# A helical minibinder on the face of an Hpt domain

The surface this binder covers is built almost entirely from helices. It has a floor of glycine, alanine and larger hydrophobic side chains, with tyrosines on either side and charged residues around the rim. It belongs to an Hpt domain-containing protein from Alphaproteobacteria, and the binder is an 80-residue miniprotein.

Target sequence: MTSESTWDESIVLDVAHLDGYTGGDTELAREVLKIFIDNAPSYLADLGDADCQSWRSSAHKLKGAARGIGAWRLARAAERAEFLGEPAANDDRRVAILKEMSARLEQLKERIQSF

Starting binder: MDKKKAKILKKAKKELEKAKSEEELFKVFKKVAKTVNDKIVKRMRKMADYAVDENIDFEDLKDFMIFLFEVIVKRAEKKQ

Structure prediction before any mutation:
């Protein structure tokens, strides 16, 4: 374990974590998850369009949102994107991590639909 | 919504980004609550209380609040 996190990357959505924030208010939890799903594609598109100077902050935004709702699997991918720092626009690592983040976001959408 | 409220909310988001303590976060939440009527804003204090009770890292709480705030701003702008 590092100071970075105690969360398990294999967990698509930690419902207990979100339930703690919402105090057991399932309607509020659904609204928070809807906000995330409505906005995560925009954050991902912004990251894909980021220049090298804005890449880290763009990845950080998605990481923060995903960690907030307990989406540990997606959050770790966003963290790895953030760790690239300031990659040039043609860096193949940008394409690879964006593809991974997109796949994990789809897993999250499917998990949320089974609620 | 008028442009004055939108400008106030954008400034509040920047204050959130600079906040270094829960007290600074709460100051911004109070300003947002005066500017918009949103269910999430009404619950933000309880969310912060949970984070304190569970020793959730301040930076994690702050990042989550910034995300929710950006969405609240967009929702307020669309109500125009």
């Amino acid at each position: 374990m590092t100071s970075e996190s105690t969360w398990d990357e294999s967990i698509v959505l930690d419902v207990a974590h979100l339930d703690g924030y919402t105090g057991g208010d399932t309607e509020l939890a659904r609204e928070v998850l809807k906000i995330f799903i409505d906005n995560a594609p925009s954050y991902l598109a912004d990251l894909g369009d980021a220049d090298c100077q804005s890449w880290r902050s763009s990845a950080h935004k998605l990481k923060g949102a995903a960690r907030g709702i307990g989406a540990w699997r997606l959050a770790r991918a966003a963290e790895r994107a953030e760790f690239l720092g300031e990659p040039a626009a043609n860096d193949d690592r940008r394409v690879a991590i964006l593809k991974e983040m997109s796949a994990r976001l789809e897993q999250l959408k499917e998990r949320i639909q089974s609620f | 919504m008028d442009k004055k409220k939108a400008k106030i909310l954008k400034k509040a988001k920047k204050e959130l980004e600079k906040a270094k303590s829960e007290e600074e976060l709460f100051k911004v939440f109070k300003k947002v609550a005066k500017t918009v009527n949103d269910k999430i804003v009404k619950r933000m204090r309880k969310m912060a209380d949970y984070a304190v009770d569970e020793n959730i890292d301040f930076e994690d709480l702050k990042d989550f609040m910034i995300f929710l705030f950006e969405v609240i701003v967009k929702r307020a702008e669309k109500k125009q």

All structures here are predictions, and every verdict on binding comes from scoring their interfaces, with nothing measured.

At the start, the binder's helix 3 lies across target Gly20, Tyr21 and Leu28. Its helix 4 sets Phe64 and Phe67 on the hydrophobic floor, while Asp60, Asp63 and Glu70 meet target Arg67, His60 and Tyr43, respectively. Each trial makes one or more replacements in the parent, the best design up to that point, and is judged against it.

## The centre of the interface and its flanks

Trial 1, D60Q+F64Y, is predicted to weaken binding greatly. In the parent, both positions lie on helix 4: Asp60 forms a salt bridge with target Arg67, and Phe64 nestles among target Tyr21, Val32, Gly68 and Ile69. The variant cannot be placed reliably, so its contacts are unknown. Glutamine gives up the charge and tyrosine brings a hydroxyl to a greasy site, and either could be costly.

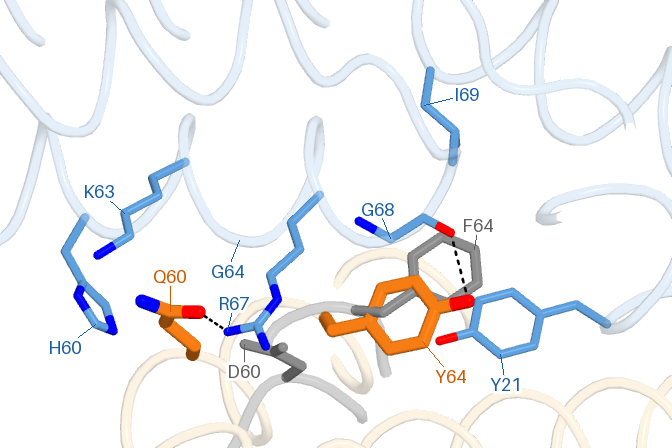
D60Q+F64Y near target Tyr21, Arg67, Gly68 and Ile69, with old side chains in gray, new ones in orange and target residues in blue. Dashes in these pictures mark polar contacts in a single prediction; a bond that most other predictions lack is treated as absent in the text.

Trial 2, R43V+D60E, is superior by the score. On helix 3, Arg43 touches target Leu28, whereas Val43 reaches Val32 as well, a sensible match of a nonpolar residue to a nonpolar patch. Glu60 keeps the bridge to target Arg67 and, being longer than aspartate, also hydrogen-bonds to target Tyr21. Salt bridges appear from binder Asp57 to target Arg67 and from binder Glu70 to target Lys61. The credit cannot be divided, and both replacements enter the parent.

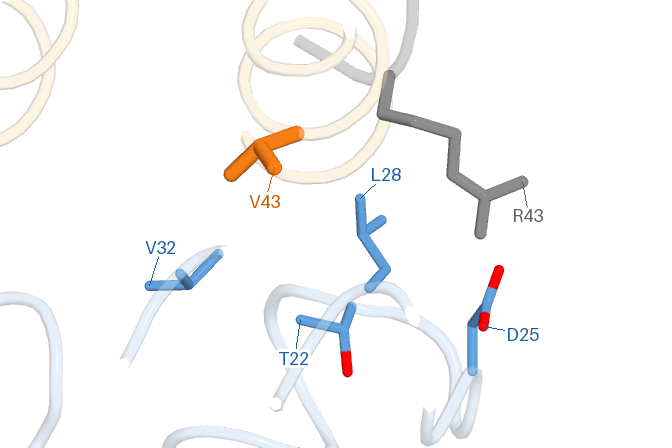
R43V beside target Leu28 and Val32.

For trial 3, D63L+F64L, the predicted effect is strongly negative. The parent's Asp63 hydrogen-bonds to target His60, and its Phe64 rests against target Tyr21, Gly68 and Ile69. Again, no trustworthy pose emerges. Leucine can neither make that hydrogen bond nor offer a broad, flat ring, but which loss matters more is unresolved.

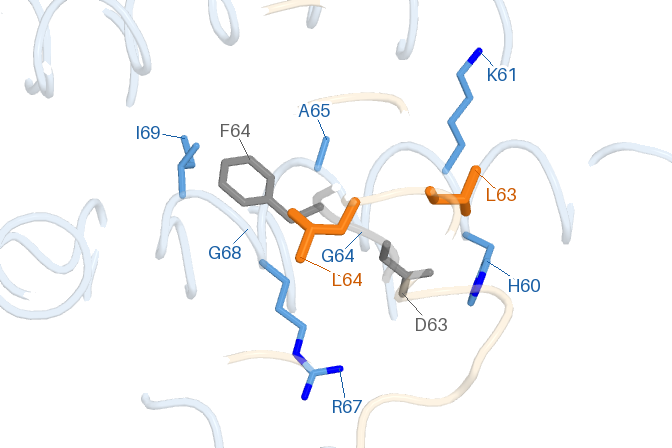
D63L+F64L with target His60, Gly64, Gly68 and Ile69.

Trial 4, F29V+Y50N, is predicted to strengthen binding. Position 29, on helix 2, makes no lasting contact with the target before or after. On helix 3, Tyr50 leans on target Gly20 and Tyr21, while Asn50 lies against target Thr22 and hydrogen-bonds to its backbone. A small amide may suit this edge better than a bulky ring, though an indirect contribution from Val29 is possible. Both are carried forward.

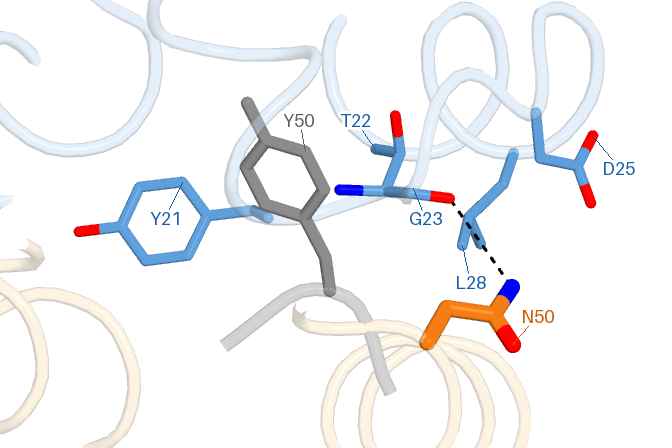
Y50N near target Tyr21, Thr22 and Gly23, with the old binder superposed on the new pose.

## Along helix 4 toward target Tyr43

Trial 5, E70D, leaves the score essentially unchanged. Like glutamate, Asp70 hydrogen-bonds to target Tyr43 and pairs with target Lys61, although it no longer lies snugly against that lysine. Either acid seems to reach both partners, and the parent keeps Glu70.

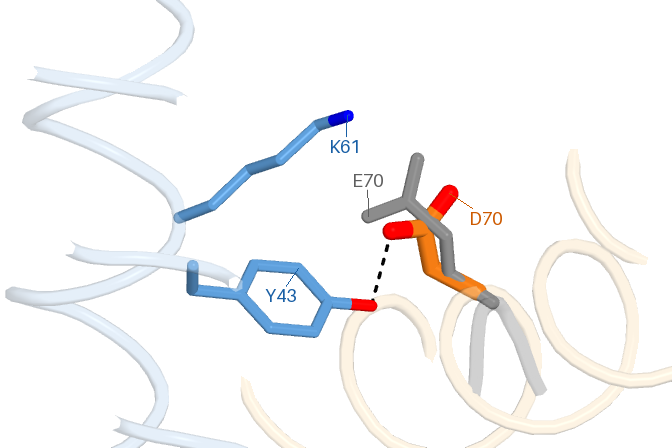
E70D with target Tyr43 and Lys61.

Trial 6, V43N+F64I, is far inferior by the score. The binder adopts a different pose. Val43 had covered target Leu28, Glu31 and Ile35, but Asn43 turns up at target Tyr21, hydrogen-bonded to its backbone. Ile64 loses the phenylalanine's contacts with target Val32, Ala65 and Ile69 and sits by Gly64, Arg67 and Gly68. Making one hydrophobic anchor polar while reshaping another probably leaves too little to hold the original register.

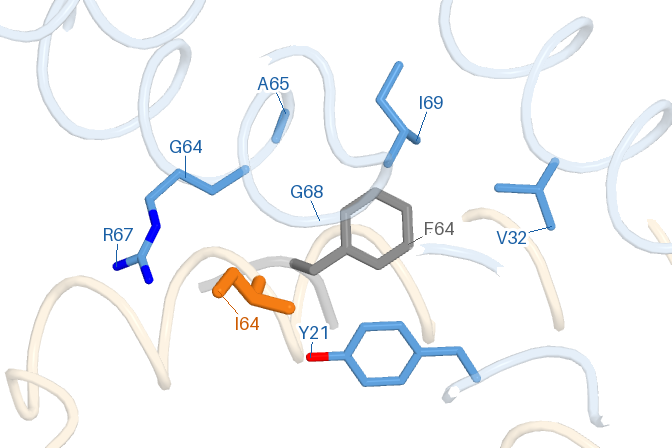
F64I with target Val32, Gly64, Ala65, Arg67, Gly68 and Ile69.

The predicted effect of trial 7, K74R, is positive. Lys74, late in helix 4, already forms a salt bridge with target Asp46. Arginine retains it, adds a hydrogen bond to target Ser42 and lies against target Tyr43. Its flat guanidinium group can serve several partners at once, which likely explains the gain. This lone replacement joins the parent.

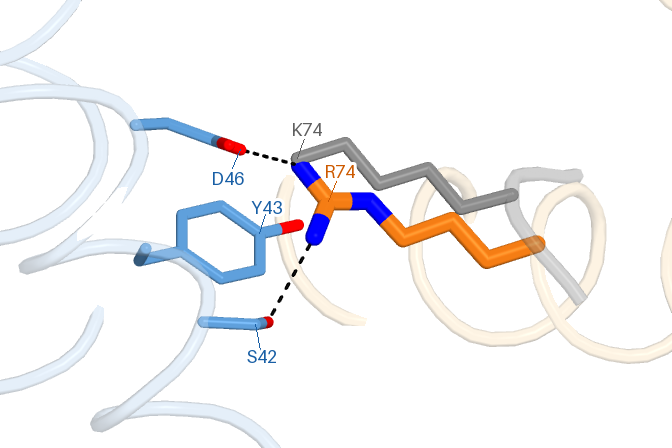
K74R beside target Ser42, Tyr43 and Asp46.

With K46D+R74K, trial 8 is predicted to weaken binding sharply. Lys74 keeps the salt bridge to target Asp46 but surrenders the contacts with Ser42 and Tyr43. On the binder's helix 3, position 46 touches target Leu28 as either lysine or aspartate. Since this loss is large and the gain from Arg74 was more moderate, the new acid may add a penalty of its own, perhaps because target Glu31 is in the neighbourhood.

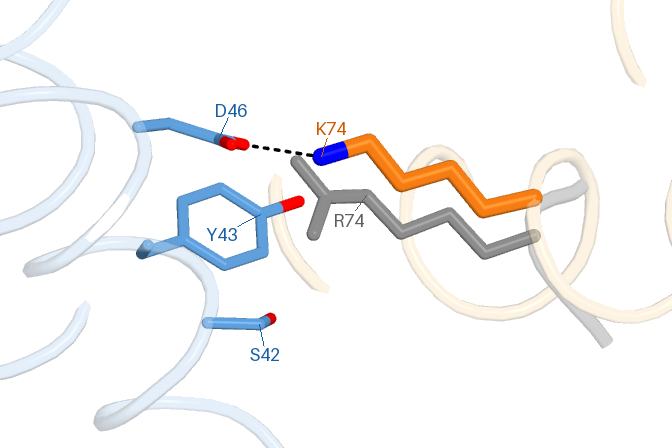
R74K beside target Ser42, Tyr43 and Asp46.

## Around target Gly20 and Tyr21

Trial 9, I56A, is inferior by the score. From the loop between helices 3 and 4, Ile56 covers target Gly20 and Tyr21, which alanine is too short to reach. Binder Asn50 also loses a hydrogen bond to the backbone of target Tyr21. The isoleucine appears to close off this corner of the interface, so it stays.

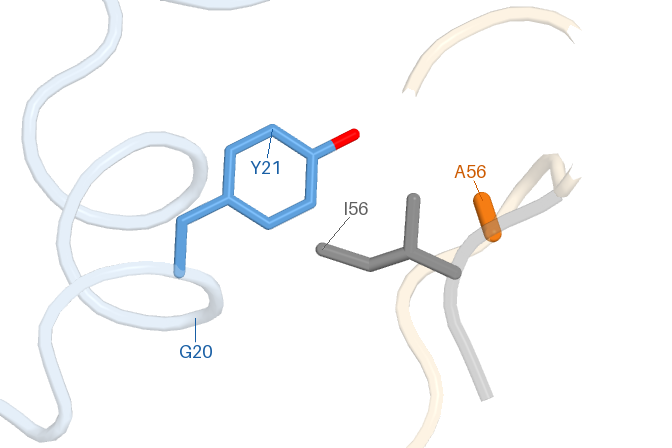
I56A next to target Gly20 and Tyr21.

Trial 10, M47L+L61V, has a roughly neutral predicted effect. Met47, on helix 3, contacts target Tyr21 and Val32, and leucine keeps both while adding Thr22. Position 61, on helix 4, only grazes target Tyr21 with either side chain. Meanwhile, binder Glu60 loses its hydrogen bond to that tyrosine. Gains and losses may cancel, and the parent is unchanged.

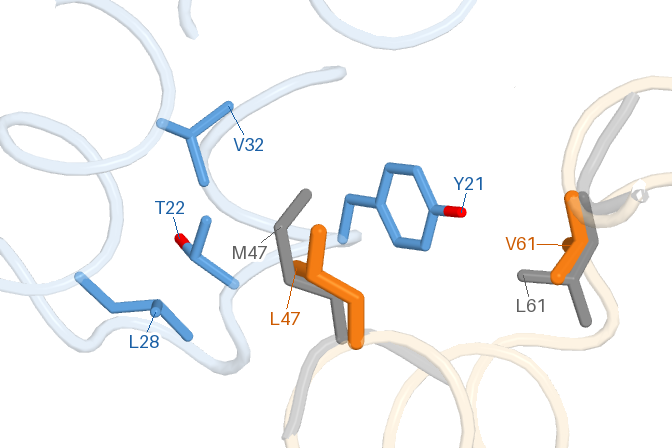
M47L+L61V with target Tyr21, Thr22, Leu28 and Val32.

In trial 11, M47L+I72A scores about level with the parent. Leu47 now reaches target Leu28 as well as Tyr21, Thr22 and Val32, but binder Val43 lets go of target Leu28 and Val32. Position 72, on helix 4, stays clear of the target as isoleucine or alanine. The hydrophobic contacts look redistributed more than improved, and neither replacement is kept.

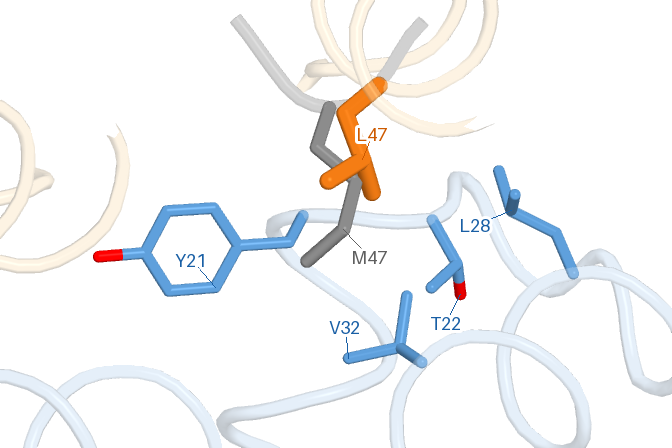
M47L among target Tyr21, Thr22, Leu28 and Val32.

Trial 12, E54N, is predicted to weaken binding. Glu54, at the end of helix 3, rests against target Gly20, and the shorter asparagine loses touch with the target. No salt bridge is involved, so reach may be what counts, although removing a charge could also have indirect effects.

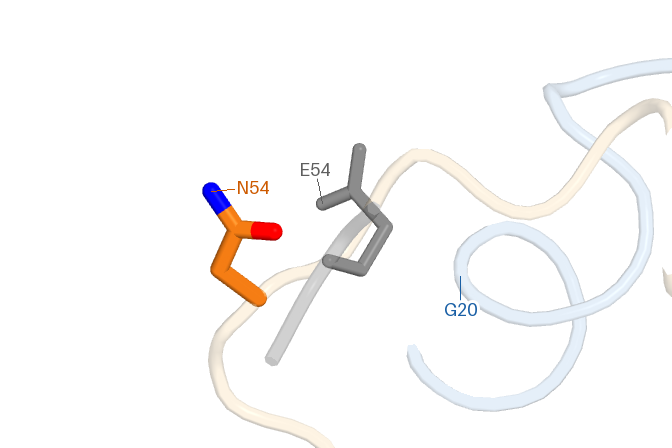
E54N near target Gly20.

Trial 13, M47L+I56M, comes out far inferior by the score. Leu47 again spreads over target Tyr21, Thr22, Leu28 and Val32. Met56 holds on to target Tyr21 but loses Gly20, and binder Asn50 no longer lies against the tyrosine. A flexible methionine may fill this corner less well than a branched isoleucine, though the pair alone cannot establish that.

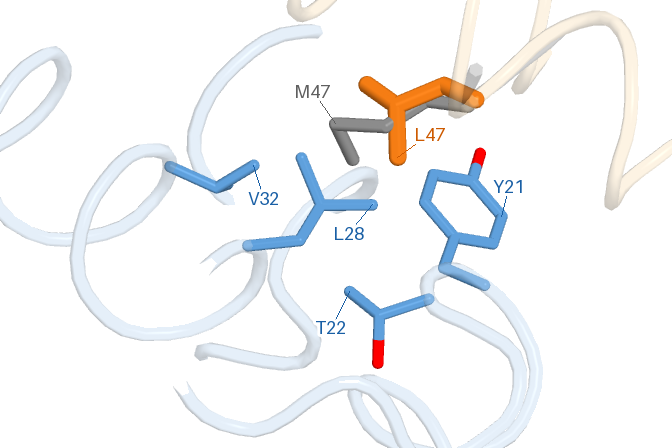
M47L, shown with target Tyr21, Thr22, Leu28 and Val32.

Trial 14 is M47L alone, and its predicted effect is negative. Leucine adds target Thr22 and Leu28 to the methionine's contacts, yet binder Val43 loses target Val32, and binder Asn50 and Ala51 ease away from target Tyr21. The branched side chain may fit at its neighbours' expense. The cost is evidently context dependent, since it does not show alongside L61V or I72A, and the larger drop in trial 13 suggests that I56M does further harm. Met47 remains.

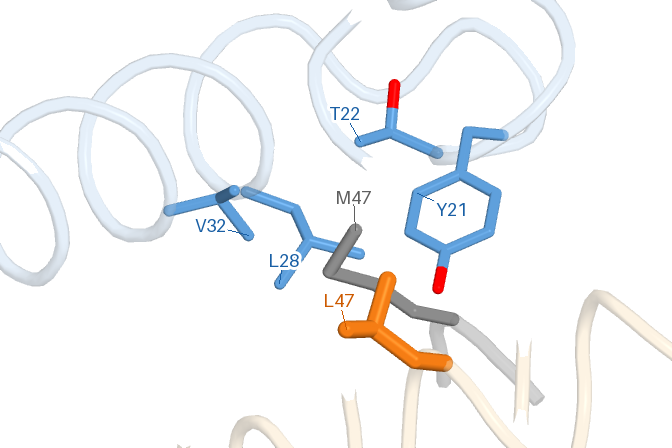
M47L against target Tyr21, Thr22, Leu28 and Val32.

## Outlying positions and the rim at target Arg67

Trial 15, V32A+K79A, is inferior by the score. Neither the binder's Val32, on helix 2, nor its Lys79, in the C-terminal tail, engages the target, and nor do the alanines. Small shifts occur elsewhere, including the loss of the hydrogen bond from binder Asn50 to the backbone of target Tyr21. Direct contacts do not explain the result, which may reflect a change in the binder's own packing.

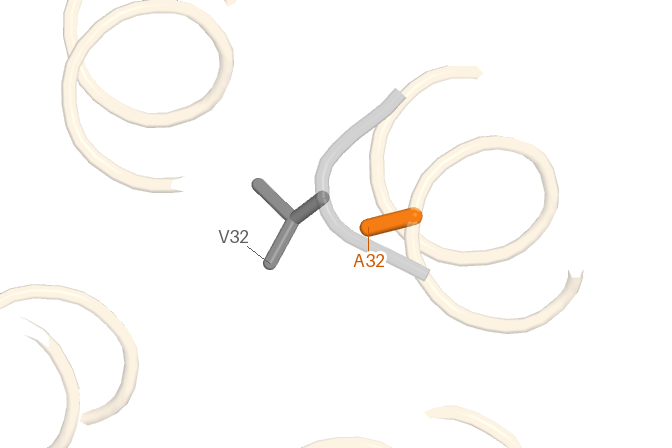
V32A in the binder, with no target residue near enough to draw.

Trial 16, E60F+L61N, is predicted to weaken binding substantially. Glu60 hydrogen-bonds to target His17 and Tyr21 and pairs with Arg67. Phe60 lies against target His17, Arg67 and Trp72 but can make none of those polar bonds, and binder Asp57 loses its bridge to the arginine too. Asn61 gains a hydrogen bond to target Tyr21, and binder Asp63 picks up the arginine. These apparently fail to make up for the glutamate, though Asn61 may carry its own cost.

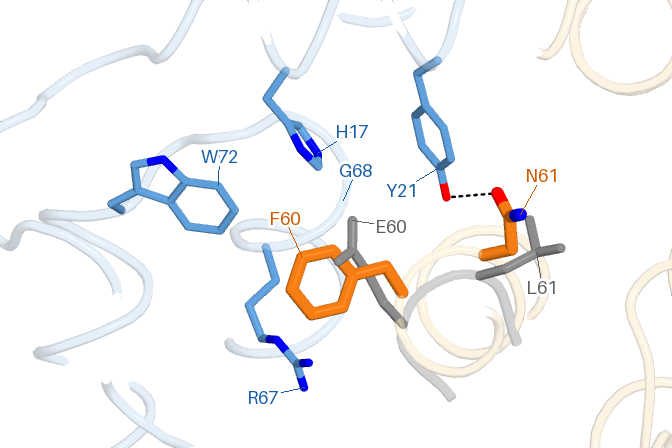
E60F+L61N with target His17, Tyr21, Arg67 and Trp72.

Trial 17, D53K, makes no appreciable difference to predicted binding. Position 53, on helix 3, has no persistent target partner with either charge, which probably explains why the reversal is tolerated. The parent keeps Asp53.

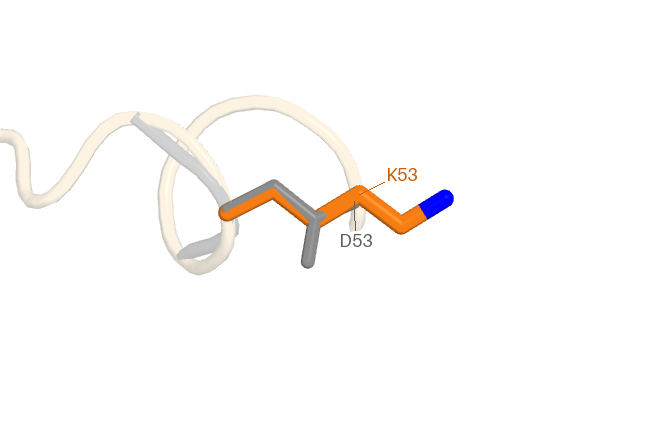
D53K in the binder, with no target residue within drawing distance.

## The interface as a whole

The best design is the one from trial 7, carrying F29V+R43V+Y50N+D60E+K74R. It is far superior to the starting binder by the score, and its interface is predicted with confidence.

Final binder: MDKKKAKILKKAKKELEKAKSEEELFKVVKKVAKTVNDKIVKVMRKMADNAVDENIDFEELKDFMIFLFEVIVRRAEKKQ

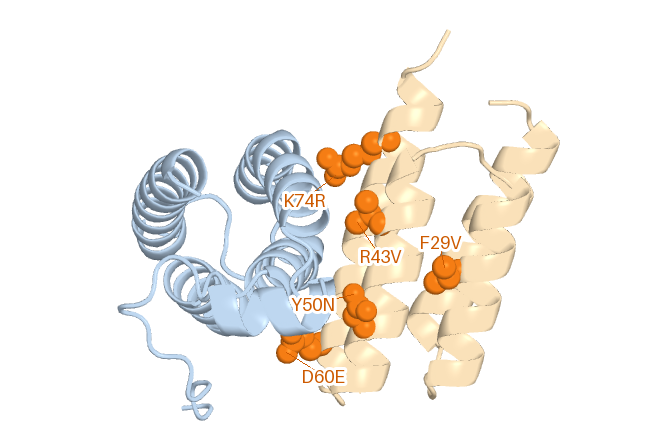
The whole final complex, with the target in pale blue, the binder in pale orange and side chains that differ from the start as orange spheres.

The predictions favor a hydrophobic centre on the binder. Phe64 covers target Val32, Ala65, Gly68 and Ile69, while Phe67 covers target Ile35, Phe36, Asn39, Tyr43 and Ala65. Every variant replacing Phe64 fares much worse, although each carries a second replacement, and Phe67 is never varied. Beside them, a compact nonpolar residue at 43 suits target Leu28 and Val32, and methionine is preferred at 47. Around target Gly20 and Tyr21, the favored set is isoleucine at 56, glutamate at 54 and, less certainly, asparagine at 50 to engage the backbone.

At the rim, the predictions favor complementary polar groups: glutamate at 60 for target His17, Tyr21 and Arg67, aspartate at 63 for target His60, and either acid at 70 for target Tyr43 and Lys61. Arginine at 74 serves target Ser42, Tyr43 and Asp46 together, and is the only gain traced to a single replacement.

They argue against shortening binder residues 54 or 56 and, on the evidence of paired replacements, against removing the acids at 60 and 63, putting asparagine at 43 or placing an acid at 46. A replacement that touches more of the target, as Leu47 does, need not improve predicted binding if its neighbours lose their hold.